The binder covered a surface of a bacterial DUF3303 domain-containing protein where strands and an adjoining loop lie between helices, mixing aromatic and aliphatic side chains with polar ones. The starting design was a 79-residue minibinder that met this surface with two helices and the loop between them. All structures and binding outcomes were computed, not measured.

Target sequence: MDKETQMLTIFFRHDQSKSLDEIQAHLRANGFWRDFPPEGMEIVSWVVMMGIGHVVTLRLPQSRLRELNMIVEKKAWKAFTTEFYPTYDFLPHYQQFHAEAAARD

Starting binder sequence: SDEDAPVPESVVFGMFFRLSKTFTRLQNRHLNSDDPEINRLKLRAYRLLEAFHVKAHKSPRLYRRLKRQIIETLRRIAQ

Predicted structure:
């Protein structure tokens, strides 16, 4: 793993004061689908939480977090509210804990 | 550990949860920072928190050392 990178999860919550048509018009007008995420960042996962919005996990260098946030502000605000959460992959750790538990039994 | 007993999982998880919430708040406060030192400290805290979650239970000495390193790093980010 690149030592300068981290995973980050962004919640794009629907603005309840706007119709879906208004949201899509805003995203299209601002180029969200073209520009997000910035080139060189990896989309680890992208899911829709029904009733909530989009949940997108990226991998990126820590030094590019400002660039990412500026894109999110310019392209997604007014359509969504956003929250950022540092994230790491727990599956390998689960596998280790699981194996250790099985060995004790 | 001084006792050779692992640190209870509830103690590790409770502390991890508090420290990670603090880190998340600080990272969000510094989303627009270009300061290379702040960026380096954020990556360090990120790495230390993952290590804490998976290793701190192994001994009281390791628990205390990782906790101290995380708190120090977070304090520097907050400055």
């Amino acid at each position: 793993m690149d030592k300068e990178t981290q995973m980050l999860t962004i919640f794009f919550r629907h603005d309840q004061s706007k119709s879906l048509d208004e949201i899509q018009a805003h995203l299209r007008a601002n180029g969200f689908w073209r520009d997000f995420p910035p080139e060189g960042m990896e989309i680890v996962s992208w899911v829709v939480m029904m009733g909530i919005g989009h949940v997108v996990t990226l991998r990126l260098p820590q030094s590019r977090l400002r660039e990412l946030n500026m894109i999110v502000e310019k392209k997604a605000w007014k359509a969504f509210t956003t929250e950022f959460y540092p994230t790491y992959d727990f599956l390998p750790h689960y596998q280790q804990f699981h194996a250790e538990a099985a060995a004790r039994d | 550990s001084d006792e050779d007993a692992p640190v209870p999982e509830s103690v590790v998880f409770g502390m991890f949860f508090r420290l990670s919430k603090t880190f998340t708040r600080l990272q969000n406060r510094h989303l627009n920072s270009d300061d290379p030192e702040i960026n380096r400290l954020k990556l360090r805290a990120y790495r230390l928190l993952e290590a804490f979650h998976v290793k701190a239970h192994k001994s009281p000495r390791l628990y205390r050392r990782l906790k101290r390193q995380i708190i120090e790093t977070l304090r520097r980010i907050a400055q």

The binder's first helix lay against target F84, Y85, P86 and Y88, and its loop against target L65, R66 and N69. Its second helix ran from target Q62, past the target's N-terminal segment, to target H93 and F97. Below, residues belong to the binder unless marked as the target's.

The first candidate combined N32L and K42S. Loop residue N32 had hydrogen-bonded to target N69 and, through its backbone, to target R66, while K42 had rested on target Q62. Predicted binding was on a par with the current lead, at this point the starting design. L32 kept only the backbone bond, and S42 scarcely reached target Q62. New contacts from Q27 and N39 to that glutamine may have compensated.

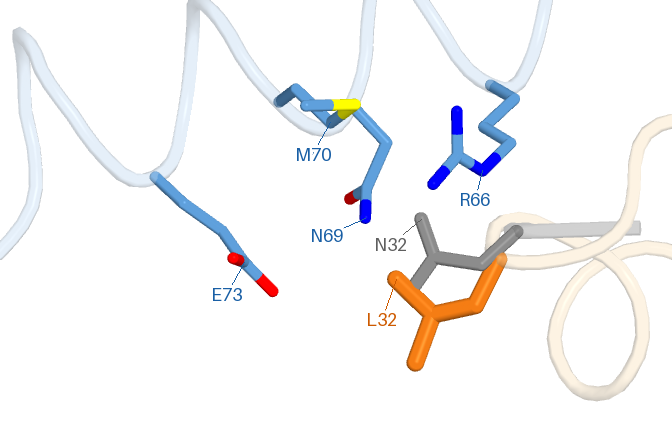
N32L beside target R66, N69, M70 and E73, with the old side chain gray, the new one orange and target residues blue. Dashes in these pictures mark polar contacts in a single prediction; the discussion ignores those that don't recur across predictions.

Y46W replaced a second-helix tyrosine that lay against target Q6, P86 and T87 and hydrogen-bonded to the backbone of target M7 and T87. Judged against the current lead, its computed effect was neutral. W46 kept the bond to target T87 and reached target Y88, suggesting that the site had room for a larger ring but gained nothing from it.

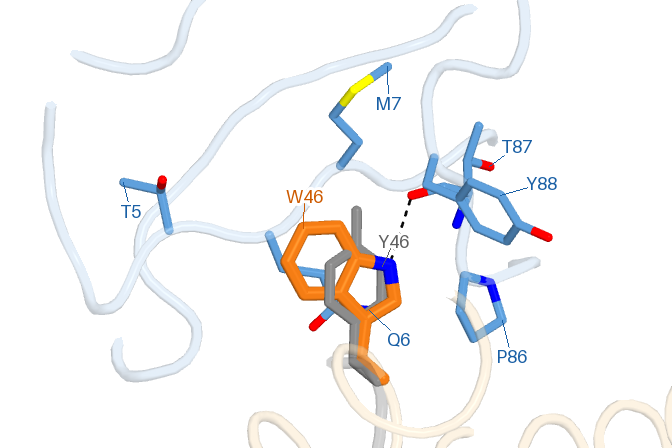
Y46W among target Q6, M7, P86, T87 and Y88.

N28I and E50M came next. N28, in the first helix, had hydrogen-bonded to the backbone of target F84; E50, in the second, had lain on target Y88 and bonded to target H93. Together the substitutions pushed predicted binding downward. I28 only grazed target F84, and M50 retained just the contact with target Y88. Losing the hydrogen bonds to nonpolar side chains was a likely cause.

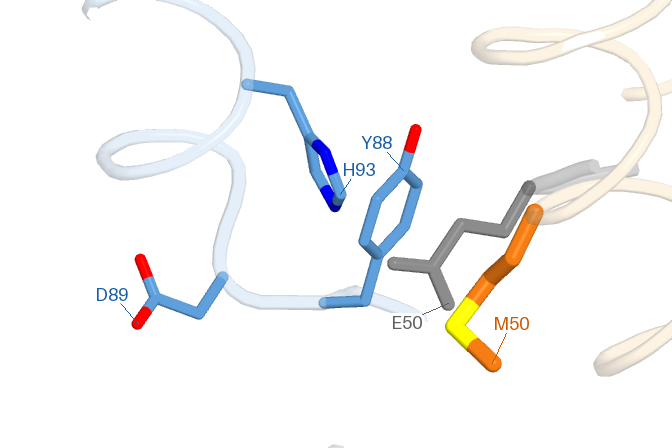
E50M near target Y88, D89 and H93.

Another candidate carried T24L, N28L, D34Y and L43K. T24 had touched target Y85 and P86, N28 had bonded to target F84, D34 had formed a salt bridge with target R66, and L43 had touched target E4. The set appeared to hurt modelled binding severely. The binder could not be placed reliably on the target, so no contacts were available to explain the loss.

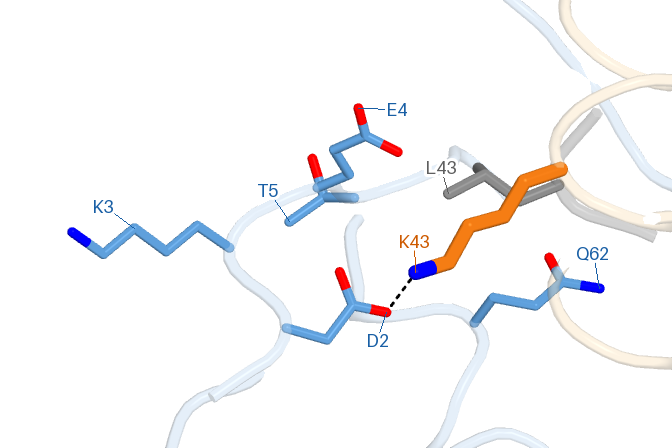
L43K with target D2, K3, E4, T5 and Q62.

T24Y, Q27S, N32W and K42S were made together. Q27, in the first helix, had hydrogen-bonded to target Q6 and touched target L65. T24 had met target Y85 and P86, N32 target R66 and N69, and K42 target Q62. Predicted binding afterwards was reduced. W32 lay on target N69 and E73 without hydrogen bonds, Y24 held only target Y85, and both serines made little contact. The added aromatic surface apparently did not repay these losses.

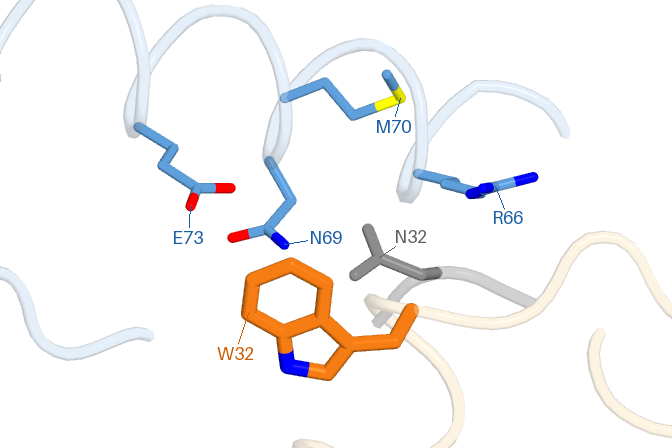
N32W beside target R66, N69, M70 and E73.

Y46N and E50S shortened two second-helix residues, the tyrosine that engaged target Q6, M7, P86 and T87 and the glutamate that engaged target Y88 and H93. This variant was predicted to be a weaker binder than the current lead. Its position on the target was uncertain, and the contribution of each substitution remained unresolved.

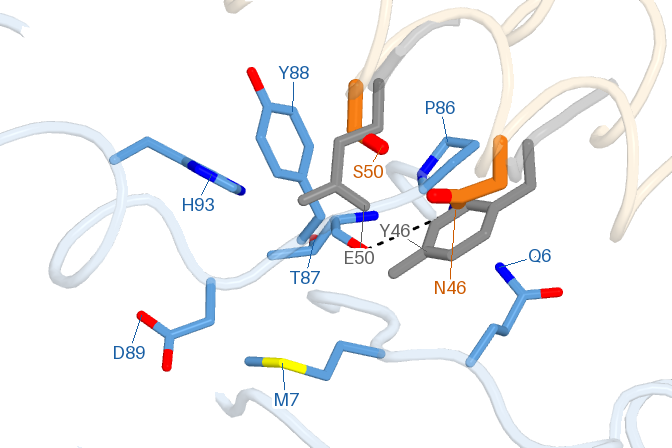
Y46N and E50S with target Q6, M7, P86, T87, Y88 and H93.

Q27M alone replaced the glutamine that bonded to target Q6 and touched target L65. The computed result was parity with the current lead. M27 settled against target L8, F84 and P86, so nonpolar packing seemed able to stand in for a hydrogen bond here.

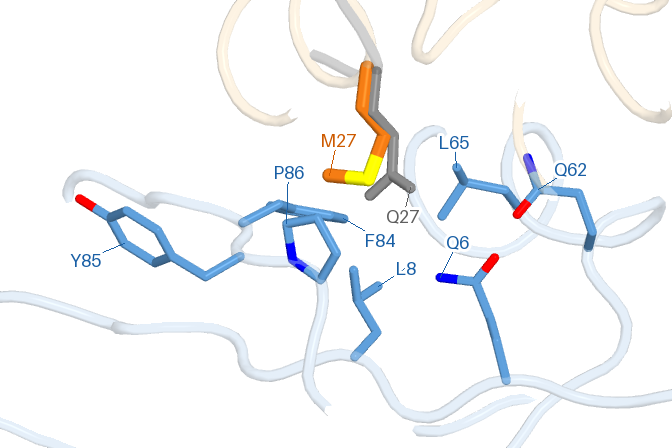
Q27M among target Q6, L8, L65, F84 and P86.

N39H altered a second-helix asparagine that only brushed target Q62 and S63. Its predicted effect was an improvement, and the candidate became the current lead. H39 packed against both residues, Q27 and K42 gained hydrogen bonds to target Q62, and some loop contacts with target R66 lapsed. The larger imidazole ring probably closed a gap that asparagine had left open.

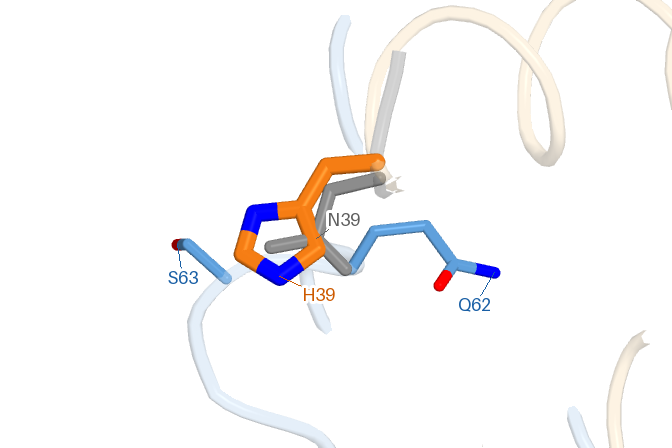
N39H next to target Q62 and S63.

F16L, Q27N, L31W and H57Y were introduced on the H39 background. F16 had touched target Y88, and Q27 target Q6, Q62, L65 and P86. L31 had sat among target L65, N69 and F84, while H57 had hardly reached target F97. The combination drove predicted binding sharply downward. W31 and Y57 added contacts, but L16 withdrew from target Y88, N27 kept only target P86, and N28 lost its bond to target F84. The bulky tryptophan may have displaced its neighbours, although it was not tested alone.

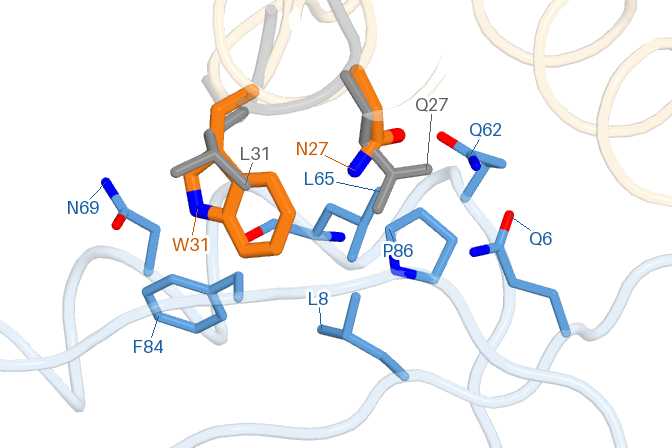
L31W and Q27N among target Q6, L8, L65, N69, F84 and P86.

The next candidate combined E3D, Q27F, N32S and H39Q. E3 had no persistent target contact, and Q27 had hydrogen-bonded to target Q6 and Q62. N32 had met target R66 and N69, and H39 target Q62 and S63. The set seemed not to matter for modelled binding. F27 packed against target Q6, L8, L65 and P86, while S32 and Q39 kept their predecessors' partners. The substitutions may each have been tolerated, or their effects may have cancelled.

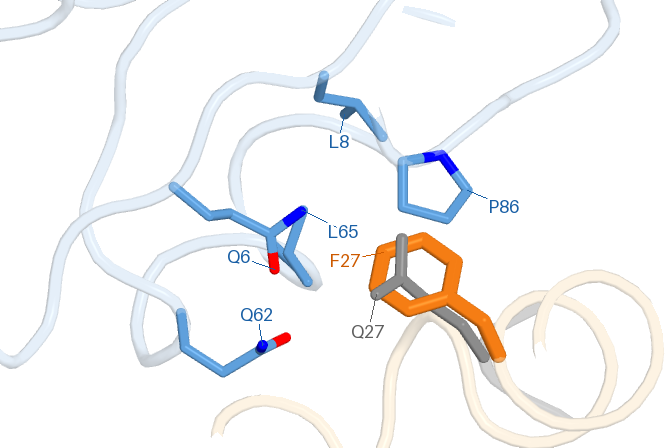
Q27F among target Q6, L8, Q62, L65 and P86.

E50Y was paired with H53I. E50 had contacted target Y88 and H93, and H53, a helical turn away, had hydrogen-bonded to target Y88 and rested on target F90. Binding after these substitutions was expected to be lower. Y50 still engaged both partners of the glutamate, whereas I53 lost the hydrogen bond and only skimmed target F90 and F97. This suggested a cost at position 53 without isolating it.

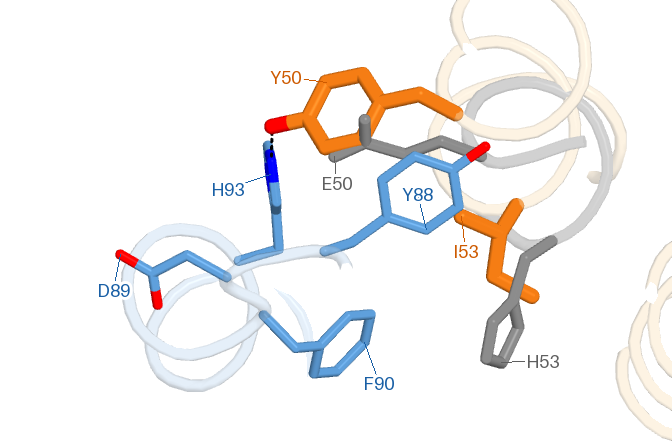
E50Y and H53I near target Y88, D89, F90 and H93.

Y46L and E50W again changed the residues facing target Q6, M7, P86 and T87 and target Y88 and H93, respectively. The variant was predicted to bind far more weakly than the current lead. No dependable arrangement of the complex emerged, leaving the structural cause unknown.

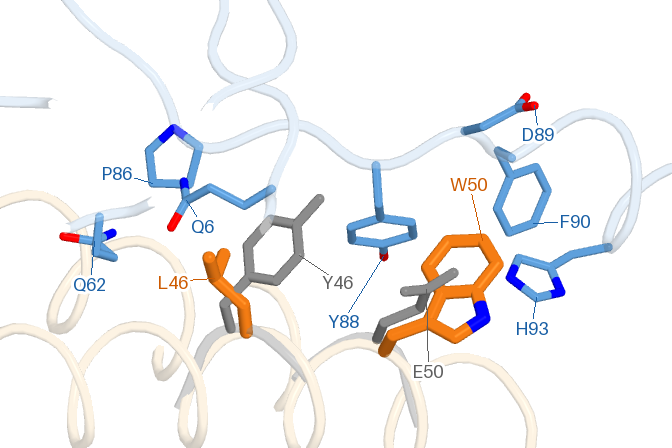
Y46L and E50W laid onto the earlier design's pose, with target Q6, P86, Y88, F90 and H93.

T24I, L43K, L49V and E50S followed. T24 had lain on target Y85 and P86, L43 on target E4, and E50 on target Y88 and H93; L49 had just grazed target Y88. The computed result was a large loss relative to the current lead. I24 kept its packing, V49 made no lasting contact, and K43 formed a salt bridge with target D2. However, S50 no longer bonded to target H93, and Q27 and K42 lost their hydrogen bonds too. These losses plausibly outweighed the new charge pairing.

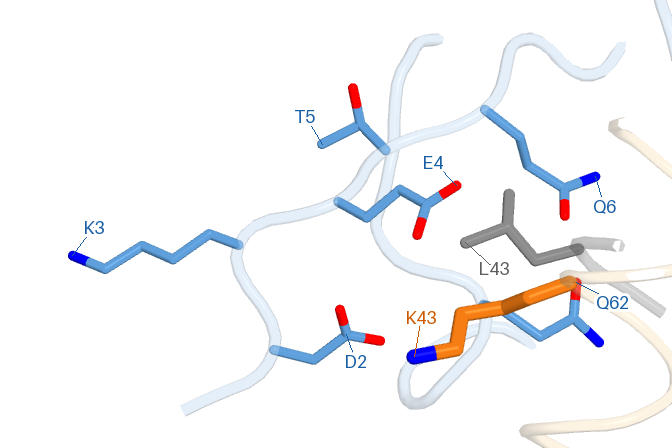
L43K with target D2, E4, Q6 and Q62.

Q27F was then combined with Y46S. Q27 had bonded to target Q6 and Q62, and Y46 had covered target Q6, P86 and T87. The predicted effect was an improvement, and both substitutions joined H39 in the current lead. F27 lay against target Q6, L65 and P86, S46 hydrogen-bonded to target Q6, and L43 gained contact with target Q6 and Q62. The pair may have been complementary, with phenylalanine covering nonpolar surface while serine took over the bond to target Q6. Neither could be credited separately.

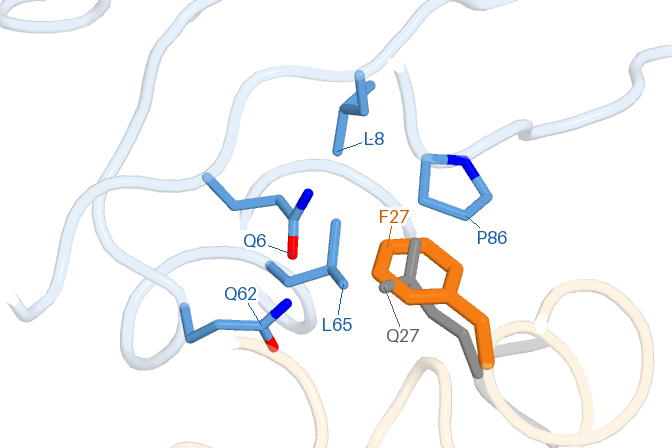
Q27F with target Q6, L8, Q62, L65 and P86.

V54T changed a second-helix valine that rested on target H93. It moved predicted binding neither up nor down. T54 touched target H93 and F97, and its close resemblance to valine in shape probably explained the tolerance.

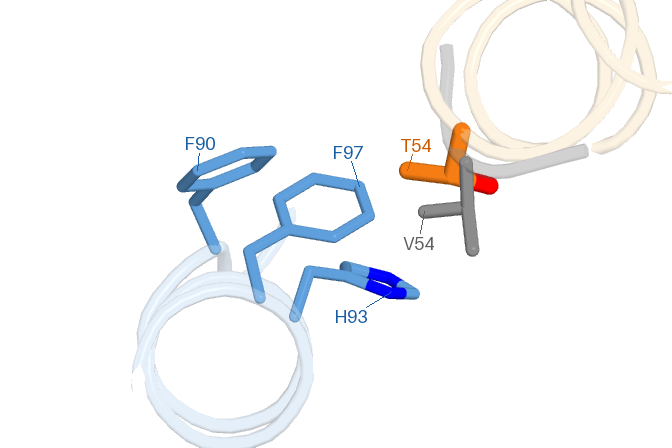
V54T near target F90, H93 and F97.

V54T was next paired with H57Y. In the current lead, V54 touched target H93 and H57 had no stable partner on the target. The pair appeared to make no difference to computed binding. Both new side chains reached target F97, but this extra packing was apparently too little to matter.

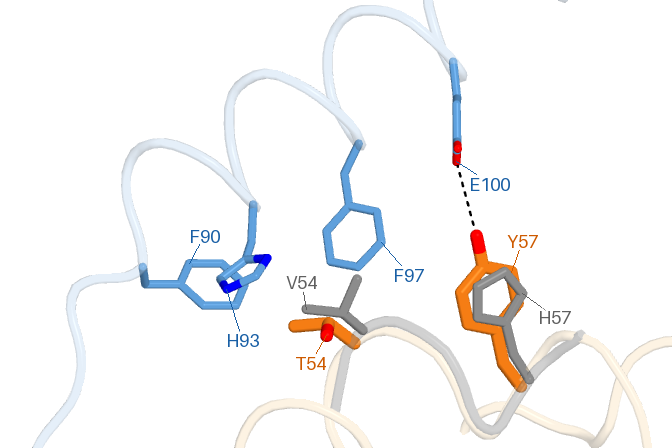
V54T and H57Y beside target F90, H93, F97 and E100.

K42M, F52L, V54T and H57Y were made together. K42 had hydrogen-bonded to target Q62 and V54 had touched target H93, while F52 and H57 lacked consistent target contacts. Predicted binding improved, and all four substitutions were carried forward. T54 packed against target F90 and H93, and Y57 lay on target F97 and E100, hydrogen-bonding to the latter. M42 made only marginal contact and L52 none that persisted, but H39 gained a hydrogen bond to target Q62. Since V54T with H57Y had been neutral, the gain presumably required K42M, F52L or both, perhaps through a small shift in how the second helix sat.

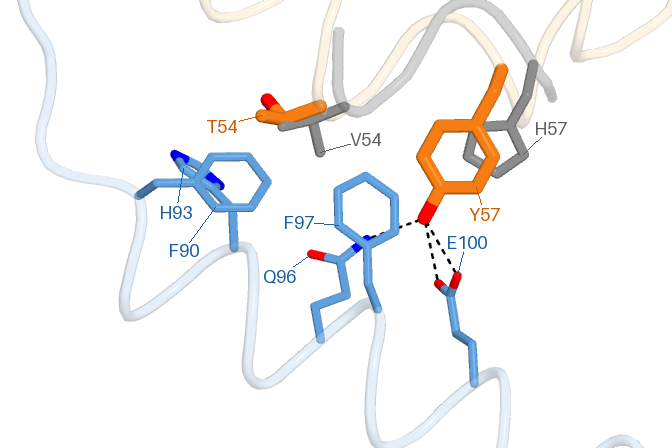
V54T and H57Y beside target F90, H93, Q96, F97 and E100.

This candidate was the best design overall. It carried Q27F, N39H, K42M, Y46S, F52L, V54T and H57Y, had a confidently modelled interface, and was predicted to bind far better than the starting design.

Final binder sequence: SDEDAPVPESVVFGMFFRLSKTFTRLFNRHLNSDDPEIHRLMLRASRLLEALHTKAYKSPRLYRRLKRQIIETLRRIAQ

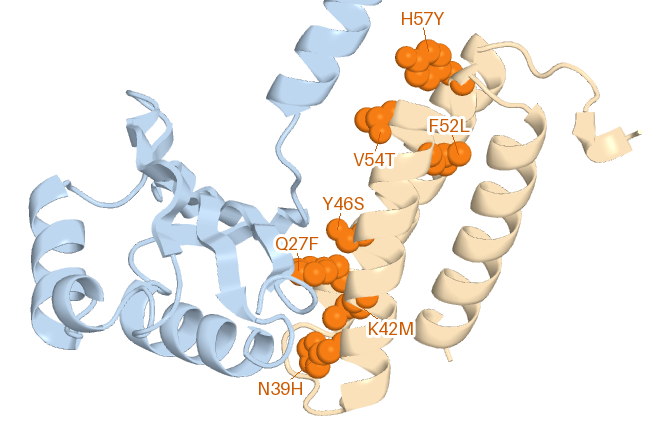
The whole final complex, with the target pale blue, the binder pale orange and side chains that differ from the start as orange spheres.

Overall, the predictions favored nonpolar cover for target L8, L65, F84 and P86, supplied by F23, F27 and L31, with hydrogen bonds around it. These came from N28 to the backbone of target F84, from H39 to target Q62, and from the small polar S46, in company with F27, to target Q6. N39H was the only substitution to give a gain by itself. Along the second helix, the favored design kept E50 and H53 as polar partners of target H93 and Y88, a compact branched residue at 54, and a tyrosine at 57 reaching target F97 and E100, although the changes at 54 and 57 were part of a gain only alongside K42M and F52L.

The predictions disfavored every candidate that replaced T24, N28 or E50 or put lysine at 43, as well as those containing H53I or L31W with F16L. All of these substitutions came in combinations, so they marked positions for caution without establishing individual causes. Added bulk or a new salt bridge did not raise predicted binding where the surrounding hydrogen bonds were lost.